A phenylalanine on a helix of TsaB, a bacterial protein of the tRNA threonylcarbamoylation machinery, stood out in a largely nonpolar site that a 63-residue minibinder was designed to cover. All structures and changes in binding described here came from computation, and none was measured.

Target sequence: MLVLALDTALDRTAVAVTDGRRISAVRTETMDRGHAERLFPLVAAALAEAGAEMADIERIVVTTGPGSFTGIRVAIAAARGLALACGRPVVGVDTLVALAGSLPERPDGPVLAAIDARRGEIYAGLYDPSGVVIEPPFVADAEAVLLRIGDRAAAIVGSGAPILAHQAAITGRRAPPVYPLDGPDPLVLARLGAAAPAPDRPPTPLYLRAPDAKPQVPDAGLLR

Starting binder: MSEERKRQVIEFLRVMLDHLPLDEETVEALEKMIEEVERREDLTEEEGKKIAKKALKLVMKNL

In silico complex, binder last:
Amino acid sequence: MLVLALDTALDRTAVAVTDGRRISAVRTETMDRGHAERLFPLVAAALAEAGAEMADIERIVVTTGPGSFTGIRVAIAAARGLALACGRPVVGVDTLVALAGSLPERPDGPVLAAIDARRGEIYAGLYDPSGVVIEPPFVADAEAVLLRIGDRAAAIVGSGAPILAHQAAITGRRAPPVYPLDGPDPLVLARLGAAAPAPDRPPTPLYLRAPDAKPQVPDAGLLR
Amino acid sequence: MSEERKRQVIEFLRVMLDHLPLDEETVEALEKMIEEVERREDLTEEEGKKIAKKALKLVMKNL
């Protein structure tokens, strides 16, 4: 299955065109803004490297967040429009799930995916090695993340990983191995989307916000 | 074509129009396509797909 994967959720624009076998065309650019301006040129470059055209794409995969509000909306709108233009399905993948799957080696236990959300907060989620959710996405400061997760993580991955490791050190906690990836591997994103069930609805953004009346675990015990 | 599909087409065209450094001819073509999708109540699903595909081809040639 030839897949086009798009990620603009974080401080990069990442594109992959891959069949999970011989074709692995990847384009990644670091940026703090201008994701929309770079997305289509990077898609064009990845297609050219793959020796493919948009008509050859069988599935489009896009990150849905958490991450940059504007970046997430850009990638989702582009992915849905490309899928429409080509008559192909589009699959959304949680940014934290994709990040947890981007480790160079599969850990022997749960993975804490952590994104620096700025302003002293971290987007976090805990996943088993196969990507099944143990702790659904939440936002909290570094101390609150460590208290909530405890010693369950076998690895910490993402831009939030060094922040959590620092907090653990100054508070006398052990930290598991830290992988300070700036974003999910677009080949992993493509693999996750290729393996997903055929979607029956379009992808929608996942927004985590500290000032929102975000469900607290005790008061939202029925959901999350 | 459903209203949700119309929004998807317009949103896609807007992402390209509002963010890419397109020449005047391409800008005018995309603006006309948006007006057509907004104006016409008789657009079929296939016509909407053709508009999106045509817009994509036009833009990608300029990249």

That phenylalanine, target Phe40, met binder Phe12, Val15 and Met16 from helix 1, along with loop residues Leu20 and Leu63. Binder helix 3 lay against target Ala44, Leu82, Leu84 and Ala85, and binder Glu4 formed a salt bridge with target Arg80. Each mutant was compared with its parent, the best design up to that point.

## Mutant 1: Leu20

With Leu20→Phe, predicted affinity fell sharply. The leucine, just past helix 1, had rested on target Glu37 and Phe40. The phenylalanine reached Ala36, Phe40 and Val74, but the binder shifted. Despite some new contacts, it lost the Arg80 salt bridge and the packing of binder Arg5 on target Leu84. The ring was probably too bulky for the original pose.

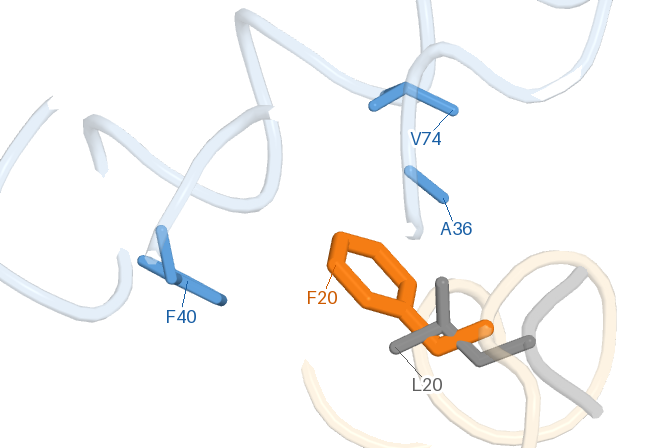
Leu20→Phe near target Ala36, Phe40 and Val74, with the old binder overlaid on the new pose (old side chain gray, new orange, target residues blue). Each close-up shows one of several predicted models, with close polar atoms joined by dashes; the discussion ignores those that don't recur across predictions.

## Mutant 2: His19

His19→Tyr left the ranking about where it was. At the end of helix 1, histidine had touched target Ala36, and tyrosine extended this to Glu37 and Val74. The larger ring fitted but brought no clear benefit, so the parent was retained.

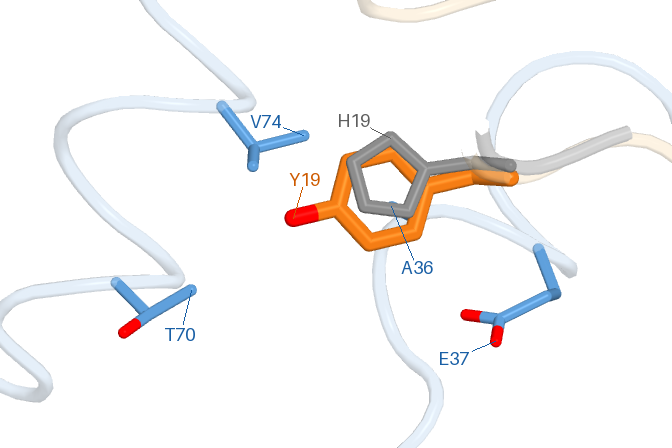
His19→Tyr with target Ala36, Glu37, Thr70 and Val74.

## Mutant 3: Lys53

Lys53→Phe made a much poorer predicted binder. This helix 3 lysine had only grazed target Ala85, whereas phenylalanine sat against it. The closer contact did not account for the loss.

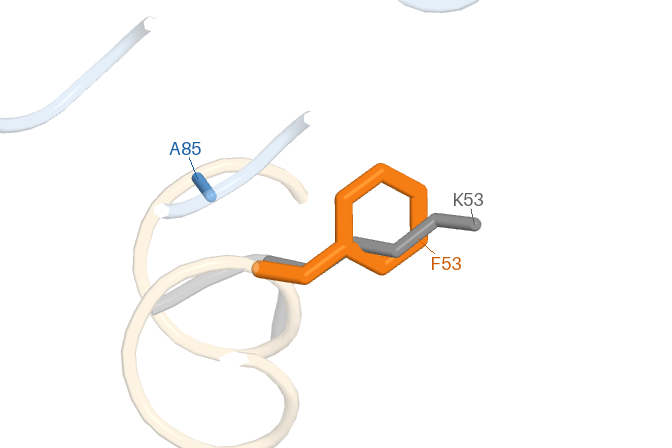
Lys53→Phe beside target Ala85.

## Mutant 4: Leu63

Predicted affinity hardly moved with Leu63→Tyr, and the substitution was dropped. The binder's C-terminal residue stayed on target Pro41 and traded Phe40 for Ala44, apparently an even exchange of nonpolar surface.

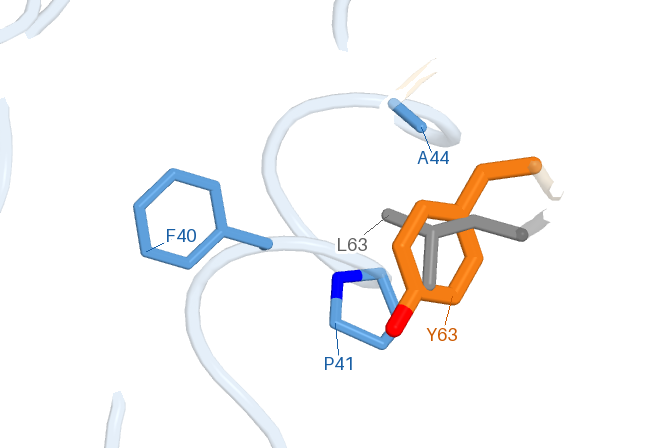
Leu63→Tyr with target Phe40, Pro41 and Ala44.

## Mutant 5: His19

The His19→Arg mutant ranked far lower. Arginine kept the contact with target Ala36 and added Glu37, though without a salt bridge. Since both histidine and tyrosine were tolerated, a ring may have suited this spot better than a flexible, charged chain.

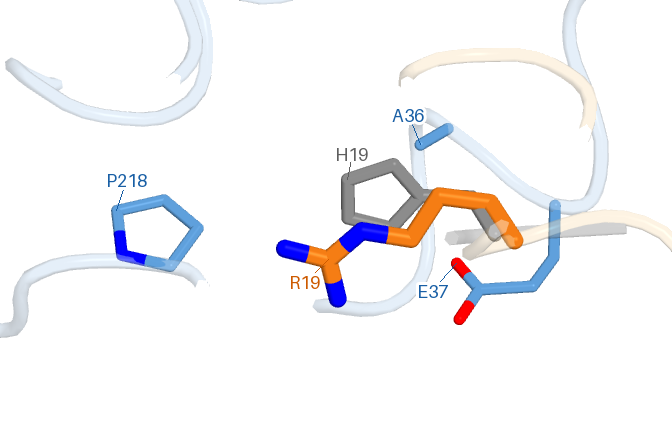
His19→Arg with target Ala36, Glu37 and Pro218.

## Mutant 6: Lys49

Lys49→Leu caused a large fall in predicted affinity. Both side chains leaned from helix 3 onto target Leu84, so the contacts offered no explanation. Lysine can pack through its hydrocarbon stem while its charged tip stays in water, which may have mattered here.

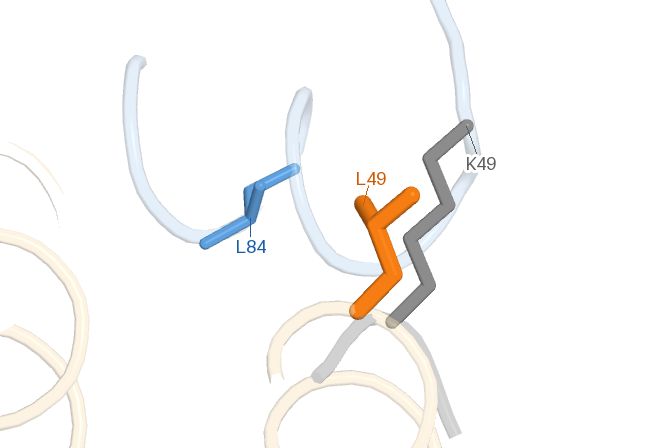
Lys49→Leu beside target Leu84.

## Mutant 7: Gln8, Phe12 and Lys49

Together, Gln8→Asp, Phe12→Thr and Lys49→Ala gave a far poorer predicted binder. The aspartate formed a salt bridge with target Arg80, where glutamine had simply packed. Threonine, however, only skimmed the surface after Phe12 had covered target Phe40, Gly81 and Leu82, and alanine scarcely reached Leu84. The binder moved, and its Glu4, Arg5 and Met16 lost their partners. Removing the central aromatic ring was a plausible cause, but no substitution was tested alone.

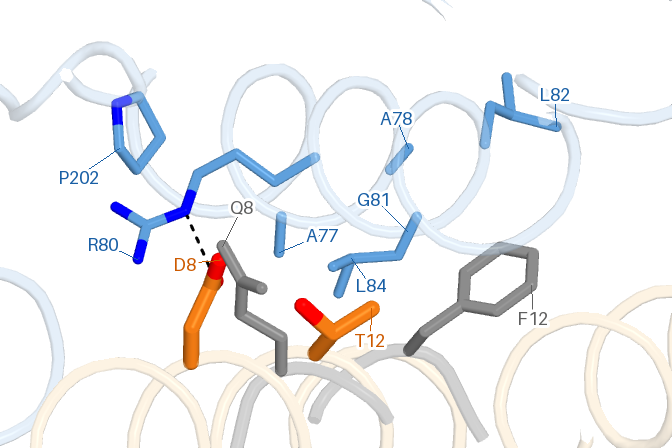
Phe12→Thr and Gln8→Asp near target Ala77, Arg80, Gly81, Leu82 and Leu84.

## Mutant 8: Leu56

Leu56→Ile ranked far below the parent. Like leucine, isoleucine reached from helix 3 to target Leu82, but binder Phe12 lost its own contact with that residue. Branching closer to the backbone may have disturbed a tightly fitted cluster.

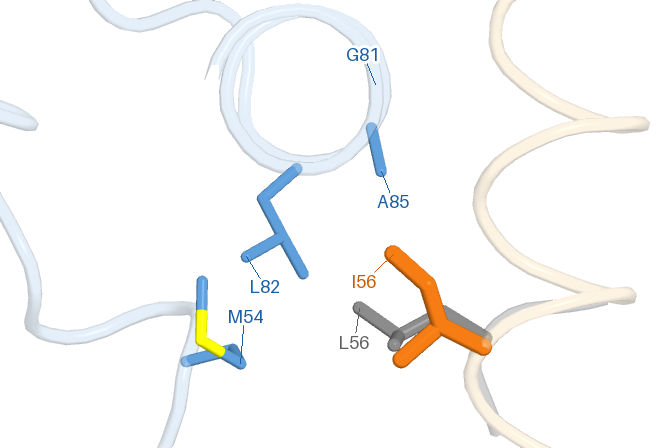
Leu56→Ile with target Met54, Gly81, Leu82 and Ala85.

## Mutant 9: Arg5

Arg5→Leu raised predicted affinity, and this mutant became the parent. Position 5, early in helix 1, still lay on target Leu84, and binder Gln8 gained a hydrogen bond to target Arg80. A compact nonpolar side chain was probably a better partner for Leu84 than a charged one.

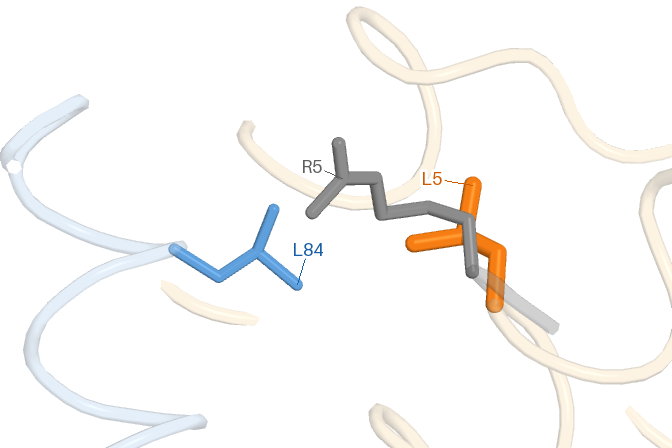
Arg5→Leu beside target Leu84.

## Mutant 10: Lys49

Lys49→Arg ranked about level with the new parent and was not kept. Arginine added target Ala85 to the Leu84 contact, and binder Leu56 picked up target Met54. Unlike leucine, it preserved a long, positively charged side chain, which may be why it was tolerated.

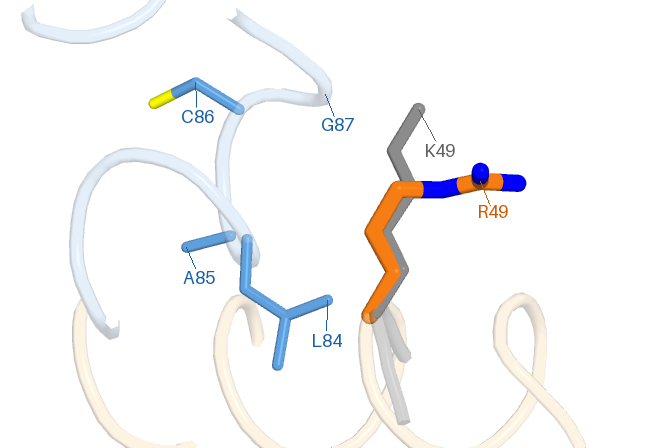
Lys49→Arg with target Leu84, Ala85, Cys86 and Gly87.

## Mutant 11: Arg14, Met16 and His19

Combining Arg14→Tyr, Met16→Phe and His19→Tyr in helix 1 produced a better predicted binder, and all three were carried forward. Arg14 had merely brushed target Ala220, whereas Tyr14 lay against Arg224 at the target's C-terminus and hydrogen-bonded to it. Phe16 replaced methionine on target Phe40, pairing aromatic rings, and Tyr19 added Val74 to the histidine's contacts with Ala36 and Glu37. His19→Tyr alone had made little difference earlier, which pointed to the other substitutions or to the combination.

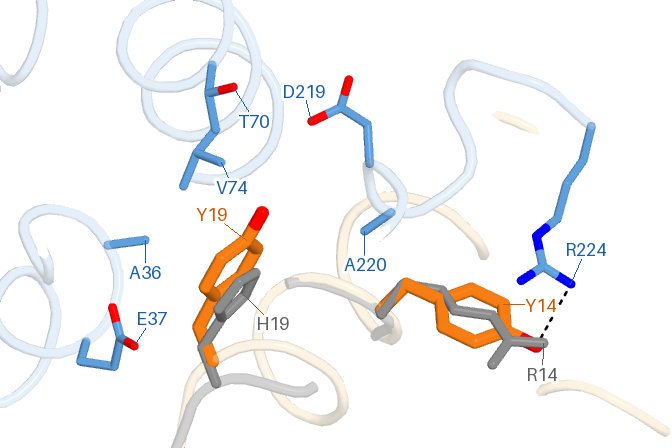
His19→Tyr and Arg14→Tyr with target Ala36, Glu37, Val74, Ala220 and Arg224.

## Mutant 12: Leu56

Predicted affinity fell with Leu56→His. Histidine touched target Phe40 as well as Leu82, but binder Glu11 came away from target Leu222, and Tyr14 lost its hydrogen bond to Arg224. Taken with the isoleucine result, this suggested a need for leucine's particular shape as well as its nonpolar character.

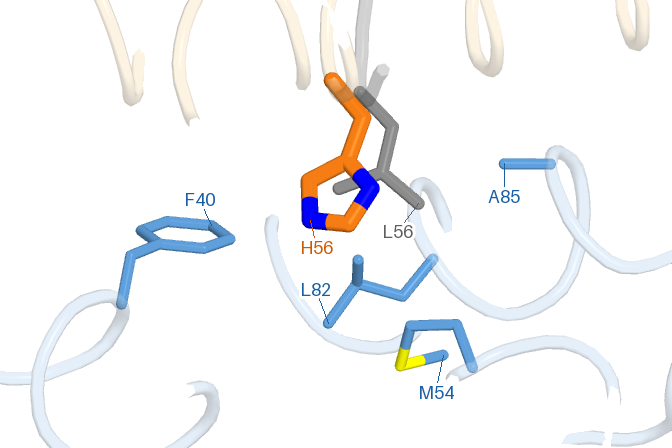
Leu56→His with target Phe40, Met54, Leu82 and Ala85.

## Mutant 13: Gln8 and Glu11

The mutant carrying Gln8→Val and Glu11→Asp ranked higher and took over as parent. In helix 1, valine still packed against target Arg80 but gave up glutamine's hydrogen bond to its backbone, while aspartate stayed on Leu222. Binder Lys53 lost touch with target Ala85. These contacts did not explain the gain, and neither substitution could be credited separately.

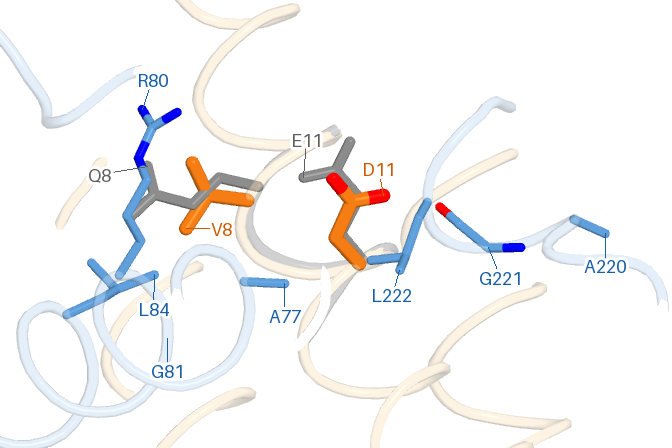
Gln8→Val and Glu11→Asp near target Arg80, Gly81, Leu84 and Leu222.

## Mutant 14: Lys49

On this parent, Lys49→Arg again left predicted affinity essentially unchanged. Arginine kept lysine's contacts with target Leu84 and Ala85 and added a hydrogen bond to the Leu84 backbone. Binder Asp18 also no longer sat near the like charge of target Asp219. Neither change gave a clear advantage, and lysine stayed.

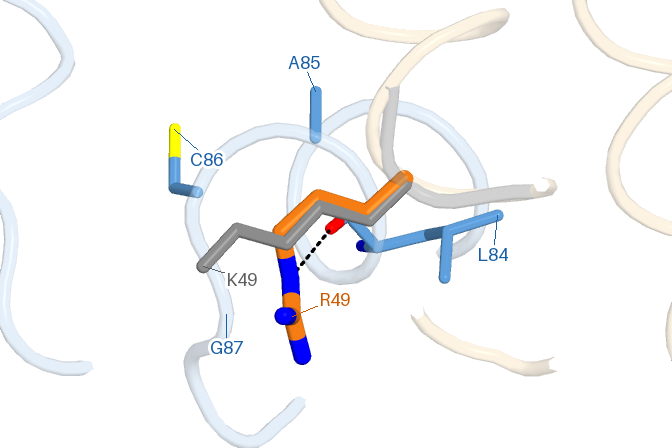
Lys49→Arg beside target Leu84, Ala85, Cys86 and Gly87.

## Mutant 15: Leu17 and Lys49

Leu17→Ile with Lys49→Arg was neither a better nor a poorer predicted binder, so the parent stood. Position 17 in helix 1 made no lasting target contact with either side chain. Arg49 again bonded to the target Leu84 backbone, and binder Asp18 was again clear of target Asp219. However, binder Tyr14 lost its hydrogen bond to Arg224 and Val15 left Ala77, so gains and losses may have cancelled.

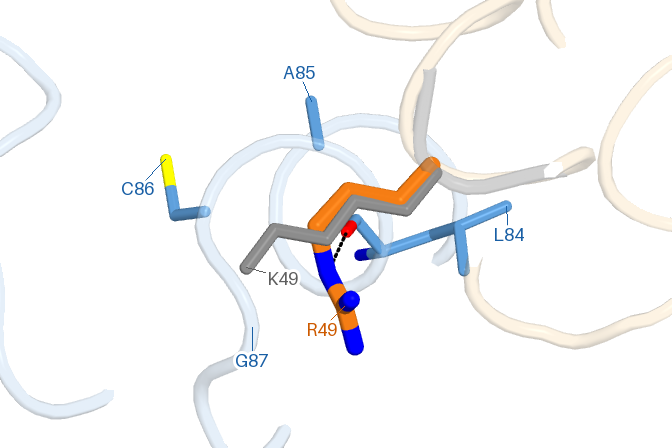
Lys49→Arg in the double mutant, with target Leu84, Ala85, Cys86 and Gly87.

## The resulting design

Mutant 13 was the best overall, with Arg5→Leu, Gln8→Val, Glu11→Asp, Arg14→Tyr, Met16→Phe and His19→Tyr, all in helix 1. It ranked far above the starting design in predicted binding, and its interface was modelled with confidence.

Final binder: MSEELKRVVIDFLYVFLDYLPLDEETVEALEKMIEEVERREDLTEEEGKKIAKKALKLVMKNL

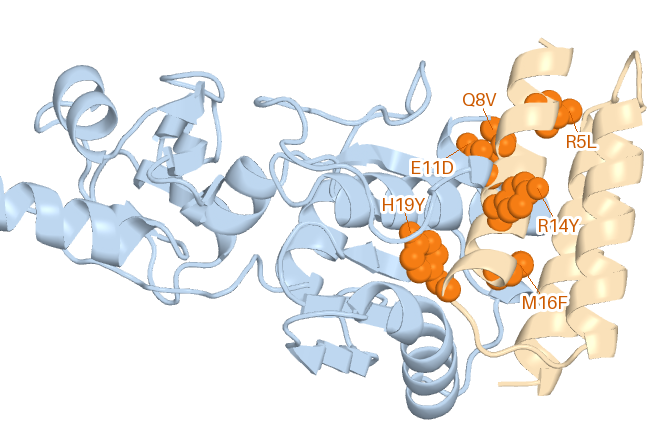
The final complex, with the target pale blue, the binder pale orange and side chains that differ from the start as orange spheres.

## What the predictions favored

The predictions favored a nonpolar core over target Phe40 and Leu82, built from binder Phe12, Val15, Phe16, Leu20 and Leu56. Around it, they favored leucine at binder position 5 against target Leu84, a ring at 19, and lysine or arginine at 49. The best design also kept Glu4 paired with target Arg80. Its Tyr14 on target Arg224, like Val8, Asp11 and Phe16, was supported only in combination.

The substitutions to avoid, by these predictions, were phenylalanine at 20 or 53, arginine at 19, leucine at 49, isoleucine or histidine at 56, and probably a small residue at 12. Extra contacts alone did not reliably raise predicted affinity, and both mutants that shifted the binder's pose ranked far lower.